Designing a minibinder against a WbuC family cupin

How do you hold on to a surface that is already comfortable in water? That is the problem posed by our target, a cupin fold metalloprotein of the WbuC family. The site is mostly loops, rich in polar and charged groups that must give up water to accept a partner.

The target sequence is: MIKITDKLMNTLSSKAKTSVRKRCNYNFHNSNSDCIQRFLNVAEPDTYVRSHKHENPDKIEIFLILKGRVLVIEFDDDGKITDHIILDSEKGNNGVEISPKTWHSFIVLKEGSVLYEIKEGPYIMETDKIFAEWAPEEGTKEAQKFNEKILSNLKIHLS

Our starting binder, 65 residues long, is: HPLSPEQENKKLNRRAYLQDQLAQAQQMLEPLAAQGDEERNRAAIQDNQAAAVKVQGMIRKVDRL

Backbone model:
Amino acid sequence: MIKITDKLMNTLSSKAKTSVRKRCNYNFHNSNSDCIQRFLNVAEPDTYVRSHKHENPDKIEIFLILKGRVLVIEFDDDGKITDHIILDSEKGNNGVEISPKTWHSFIVLKEGSVLYEIKEGPYIMETDKIFAEWAPEEGTKEAQKFNEKILSNLKIHLS
Amino acid sequence: HPLSPEQENKKLNRRAYLQDQLAQAQQMLEPLAAQGDEERNRAAIQDNQAAAVKVQGMIRKVDRL
């Protein structure tokens, strides 16, 4: 039995806060070869997740909120927002399933946010994600502005 | 030949991503090497060891930029 407790989540949140990328994973699967990849995605508001899709191989992806607030966004091929939800552990917006070939990202709205993520495996670094050309690269000043524009367009504030 | 501030930040983010991948492989290895299950878990142990070696090589390449 592997337990998901406040102690584990708080430890991982502290690691995320001091990391360069402002997020970290904690894996429950045995290796990248497992057909069901299962992990905590623990992230802070400053993190930038580049908009991407899972295609060839196609993968279903599930996000469940365990703690905090996370905006999940879907886009069309031109980068226009087609759907969104604020996952909130205190307000009954508990999760989403993302279909294969769907452009998506998330923006963390509250410190100490924790997603439980389930994704089809195997994980192969080189083919896992296709990044959207209209989304800026991680580590650029454009990346910082990209998320701010989404929040402004949706009239969403960080908590 | 010094990198620009933006190139340094991209290098830093790439290195951090690779260090996260290394840490995940190491984190998965620890329970698999636990007493009693090592032979049953041999394929998963080998996968995590190979992933760690591959990622360590990628980190060294980034450090040479």

The binder's first helix makes most of the initial contacts, and its second supplies the rest. Every structure and every change in binding that we discuss is computed rather than measured. Substitutions are always in the binder, and each trial builds on the running best and is judged against it.

1. We begin with Ala16 to Ile and Ala44 to Leu. Ala16 sits against the target's Val20 and Arg21, while Ala44 grazes its Asn30 and Ser31. Predicted affinity drops sharply, so we keep the starting design. No reliable bound arrangement emerges. The larger side chains may crowd the interface, though we cannot blame either one alone.

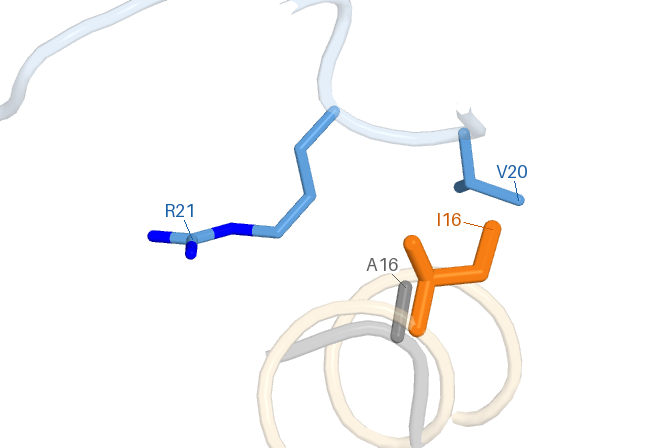
Ala16 to Ile is overlaid on the earlier pose beside target Val20 and Arg21, with the old side chain gray, the new one orange and target residues blue. Only one of the repeated predictions is pictured each time, with dashes for its possible hydrogen bonds; the discussion ignores those that don't recur across predictions.

2. Next is Leu32 to Ile, where the leucine rests on target Asn30. Following this substitution, the binder is predicted to bind more weakly, and leucine stays. The binder docks differently, with Ile32 against the target's Leu12, Lys15 and Tyr26. Since these side chains are isomers, the likely issue is shape: isoleucine branches closer to the helix backbone.

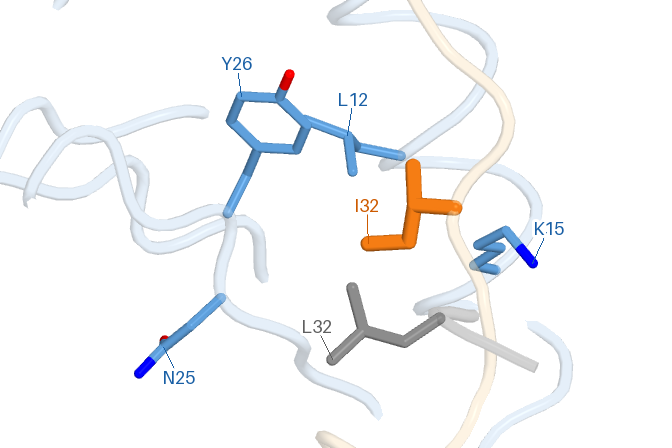
Leu32 to Ile appears in the variant's pose, with target Leu12, Lys15, Asn25 and Tyr26.

3. Now take Gln27 to Leu with Ala44 to Asn. Gln27 lies against target Tyr26 and hydrogen-bonds to the backbone of target Asn27; Ala44 skims target Asn30 and Ser31. The variant shows much poorer predicted binding and is set aside. It cannot be placed with confidence. Leucine's inability to make that hydrogen bond may matter, as may extra bulk at position 44.

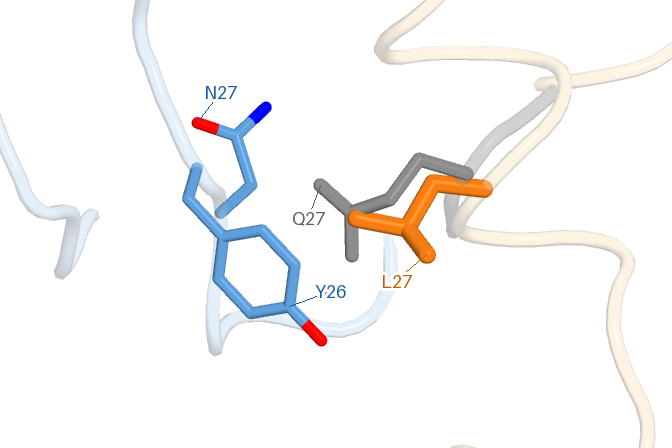
Gln27 to Leu is laid onto the earlier pose beside target Tyr26 and Asn27.

4. This trial pairs Asn9 to Thr with Met28 to Thr. Asn9 hydrogen-bonds to the backbone of target Gly139, and Met28 spans the target's Asn27, His29, Asn30 and Ser31. The pair yields a binder expected to grip less firmly, and we drop it. In an altered pose, Thr9 has no lasting contact and Thr28 only brushes target Asn25 and Asn27. Threonine may be too short at either position.

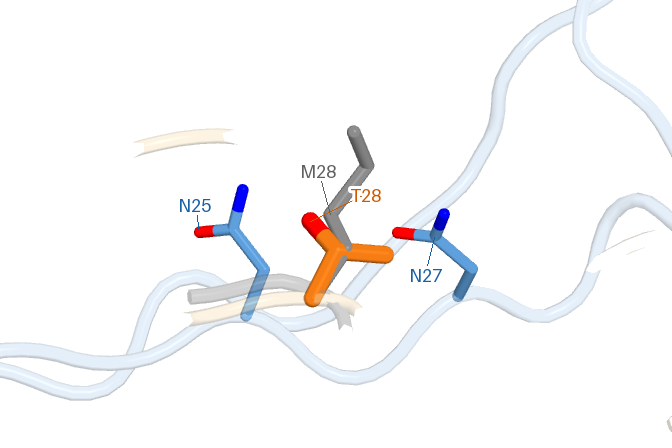
Met28 to Thr is seen in the variant's pose, near target Asn25 and Asn27.

5. Consider Leu12 to Arg, replacing a side chain that leans on target Val20. In this variant the modelled hold is weaker, so leucine remains. The binder shifts, and Arg12 forms a salt bridge with target Glu137. That charge pair apparently does not make up for disturbing the original nonpolar fit.

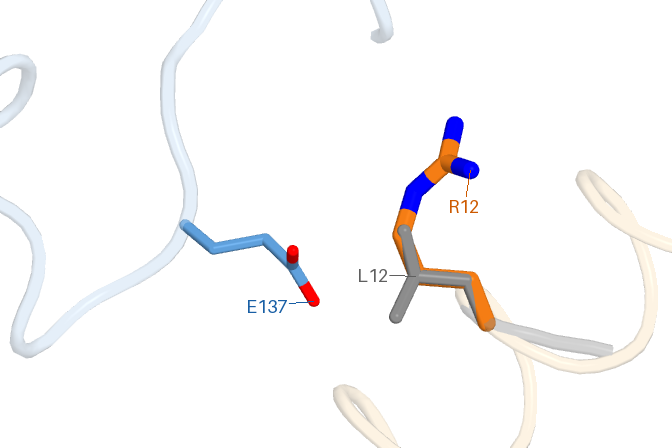
Leu12 to Arg is drawn in the variant's pose with target Glu137.

6. We turn to Glu6 to Lys and Met28 to Glu. Glu6 touches target Thr140, near the like charge of target Glu142, while Met28 covers the target's Asn27 and His29 through Ser31. Computed binding afterward is far weaker, and neither is kept. There is no trustworthy pose to inspect. Stripping water from a carboxylate at position 28 could outweigh any relief of repulsion at position 6.

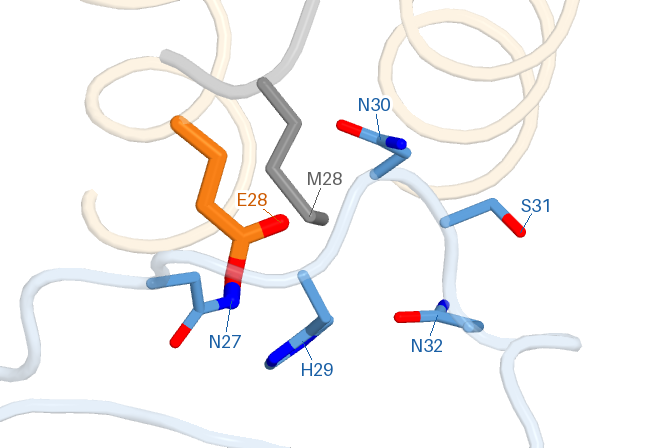
Met28 to Glu is shown with target Asn27 and His29 through Asn32.

7. On the second helix we have Ala51 to Tyr, where the alanine scarcely reaches target Asn32. Predicted affinity rises sharply, and this becomes the running best. Tyr51 settles against target Met125, while binder Gln21 loses its contact with that residue. The ring probably covers a nonpolar surface that alanine cannot reach, and methionine is a good partner for aromatic rings.

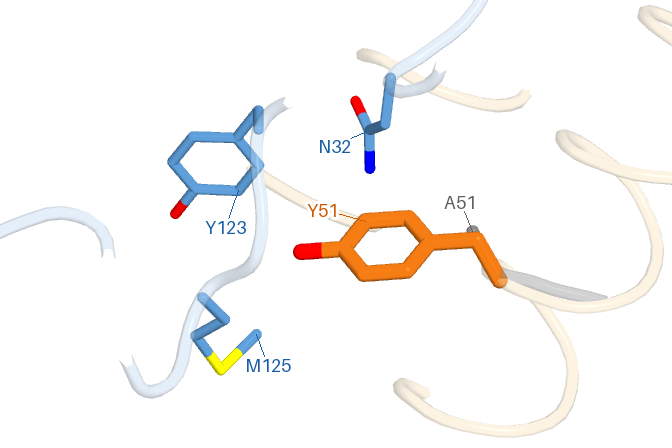
Ala51 to Tyr is shown with target Asn32, Tyr123 and Met125.

8. With Tyr51 in place, we try Met28 to Phe and Asp47 to Glu. Met28 lies along the target's Asn27 and His29 through Ser31, and Asp47 hydrogen-bonds to its Ser31 and Ser33. Following these substitutions, the binder is predicted to bind far more weakly, so both are discarded. Yet both new residues keep those partners, and Glu47 adds bonds to the target backbone. Elsewhere, binder Glu6 and Lys10 gain contacts, while binder Asp20 loses its salt bridge to target Arg21 and packing against target Asn25 and Tyr26 lapses. The larger side chains may unsettle the first helix.

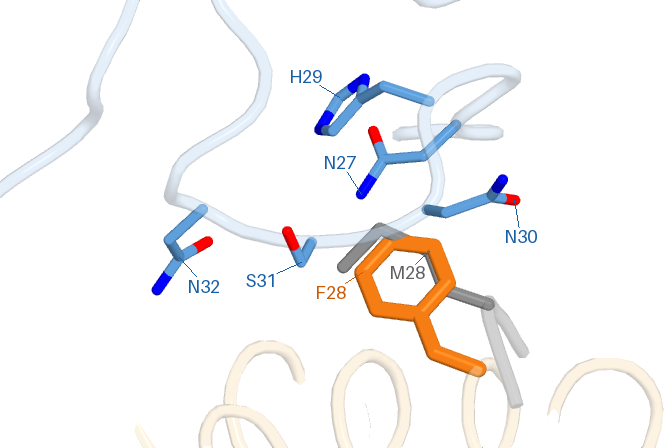
Met28 to Phe appears beside target Asn27 and His29 through Asn32.

9. Here Met28 to Asn comes alone, facing that same stretch of the target. The variant shows poorer predicted binding, and methionine stays. Asn28 touches only target Asn30, and the salt bridge to target Arg21 and packing against target Asn25 again disappear. A long, flexible, uncharged chain seems to follow this surface best.

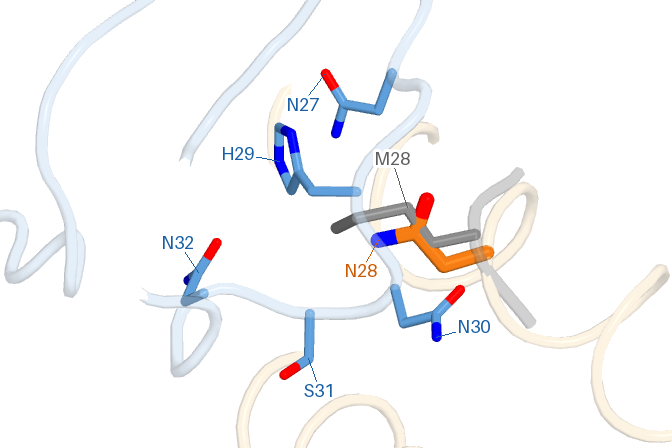
Met28 to Asn is drawn with target Asn27 and His29 through Asn32.

10. Next come Tyr17 to Phe and Gln27 to Asn. Tyr17 contacts the target's Arg21 and Met125 and hydrogen-bonds to its Tyr123; Gln27 engages target Tyr26 and Asn27. This yields a binder expected to grip about as firmly as the running best, which we retain. Phe17 preserves the packing without the hydrogen bond, binder Asn27 finds no steady partner, and some neighboring contacts fade. The contacts do not explain why these losses cost so little.

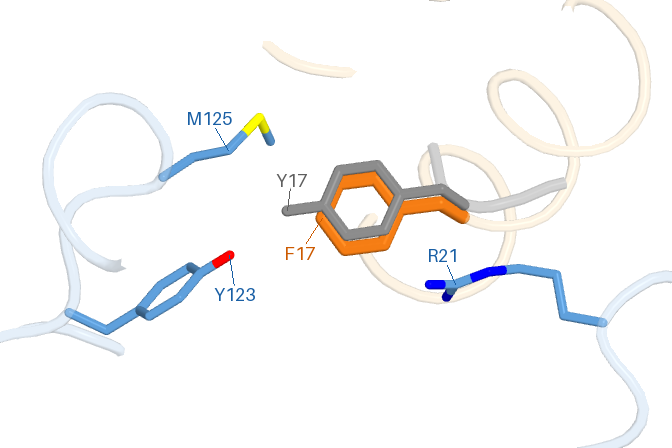
Tyr17 to Phe is shown among target Arg21, Tyr123 and Met125.

11. Now we combine Asp47 to Leu with Tyr51 to Arg. Asp47 bonds to target Ser31 and Ser33, and Tyr51 covers target Met125. In this variant the modelled hold is much weaker, so neither goes forward. The binder's placement is uncertain. Losing the hydrogen bonds, the aromatic packing or both could be responsible.

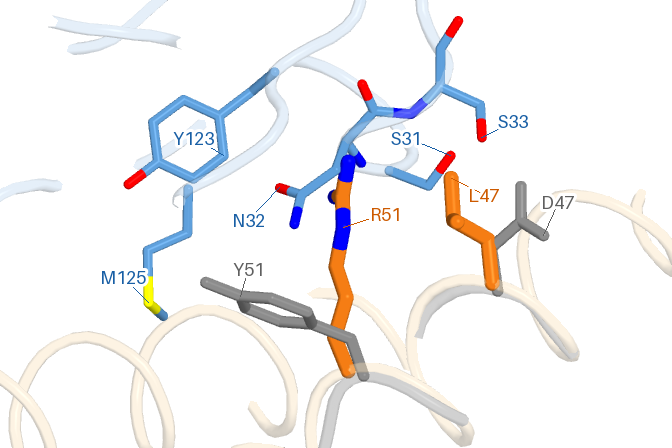
Tyr51 to Arg and Asp47 to Leu are overlaid on the earlier pose, with target Ser31 through Ser33, Tyr123 and Met125.

12. Take Gln21 to Glu, where the glutamine now rests against target Tyr123. Computed binding after the substitution is about the same, and the running best stands. Glu21 keeps that contact and adds a hydrogen bond, while binder Asn9 stops packing against target Gly139. The new bond may merely repay the cost of displacing water.

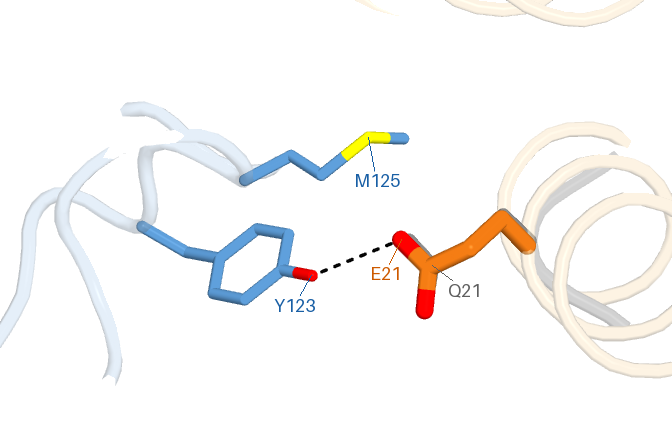
Gln21 to Glu appears with target Tyr123 and Met125.

13. This trial brings Asn13 to Tyr and Pro31 to Asn. Asn13 touches target Glu138 and Gly139, whereas Pro31 has no consistent partner. Predicted affinity goes up, and both enter the running best. Tyr13 keeps the old contacts and also reaches target Val20 and Arg21, while Asn31 hydrogen-bonds to target Tyr26. Binder Gln35 gains a bond to target Asn30, and binder Asp47 loses its bond to target Ser31. Bridging two target loops could help, as could removing a helical proline, but we cannot divide the credit.

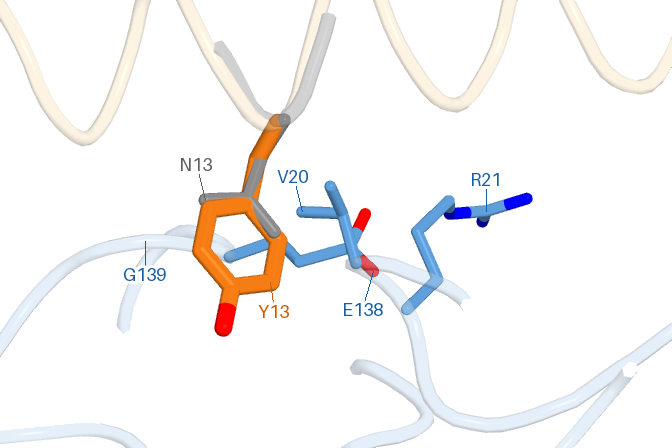
Asn13 to Tyr is shown with target Val20, Arg21, Glu138 and Gly139.

14. We move to Glu6 to Asp and Asn48 to Asp. Glu6 sits near target Glu142; Asn48 touches target Ser31 and bonds to the backbone of target Asn30. Following these substitutions, the binder is predicted to bind about as strongly as before, and neither is adopted. Asp6 makes no stable contact, and Asp48 keeps only the packing. Reduced repulsion might offset the lost bond, or both effects may be small.

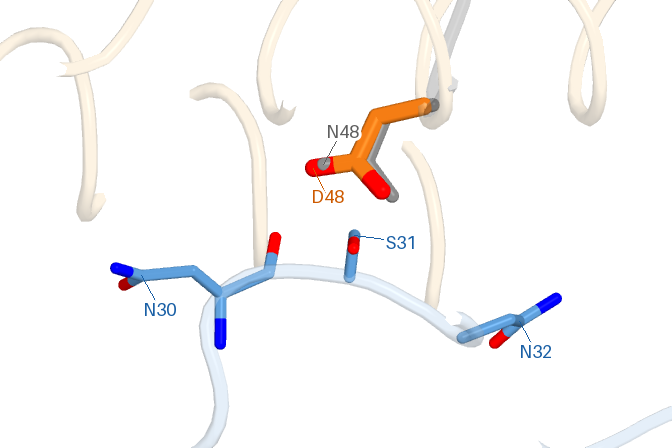
Asn48 to Asp is drawn beside target Asn30, Ser31 and Asn32.

15. Consider Asp20 to Ala, where the aspartate forms a salt bridge with target Arg21. The variant shows essentially unchanged predicted binding, and we keep aspartate. Ala20 has no persistent contact, suggesting that the bridge contributes little, perhaps because water serves both charges nearly as well.

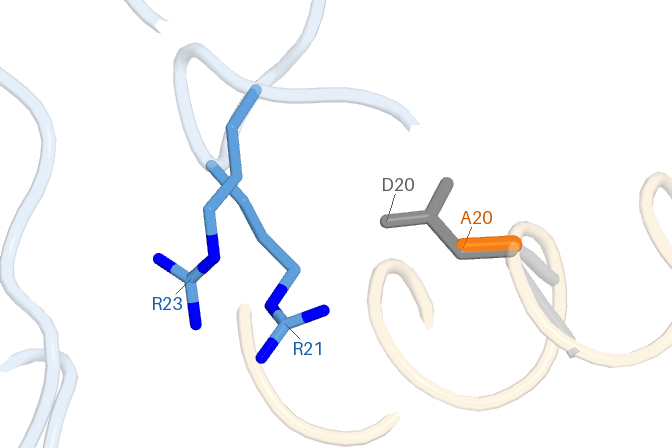
Asp20 to Ala appears with target Arg21 and Arg23.

16. Here we pair Lys10 to Arg with Gln21 to Glu. Lys10 forms a salt bridge with target Glu137 and touches target Thr140; Gln21 meets target Tyr123. The pair yields a binder expected to grip about as firmly, leaving the running best in place. Arg10 keeps only the bridge, while Glu21 bonds to target Tyr123 and also touches target Met125. Either positive side chain seems adequate at position 10.

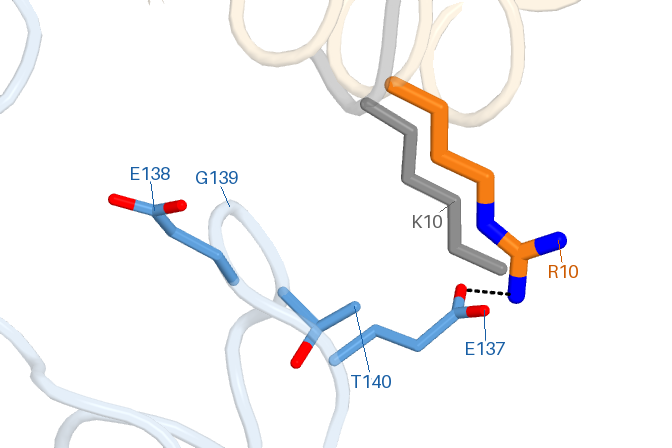
Lys10 to Arg is shown with target Glu137 through Thr140.

The overall best carries Ala51 to Tyr, Asn13 to Tyr and Pro31 to Asn. Its interface is modelled with confidence, and its predicted binding is far better than that of the starting design.

Its sequence is: HPLSPEQENKKLYRRAYLQDQLAQAQQMLENLAAQGDEERNRAAIQDNQAYAVKVQGMIRKVDRL

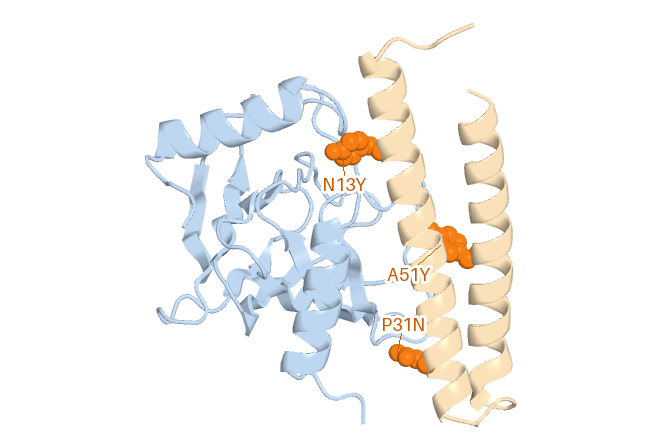
The whole final complex shows the target in pale blue, the binder in pale orange and the side chains that differ from the start as orange spheres.

So what does this target want? The predictions most clearly favor tyrosine at binder position 51, joining binder Tyr17 and Met58 around target Met125. They also favor, as a pair, a tyrosine at 13 spanning two target loops and an asparagine at 31 bonding to target Tyr26. They prefer flexible methionine at 28 and leucine at 12 and 32. Evidence from paired substitutions more tentatively supports small residues at 16 and 44 and aspartate at 47.

The predictions are fairly indifferent to the salt bridge from binder position 20 and to an added hydrogen bond from 21. They argue against arginine at 12, branching near the backbone at 32 and a short polar residue at 28. Polar as this site is, what they favor most is well-fitted packing by uncharged side chains.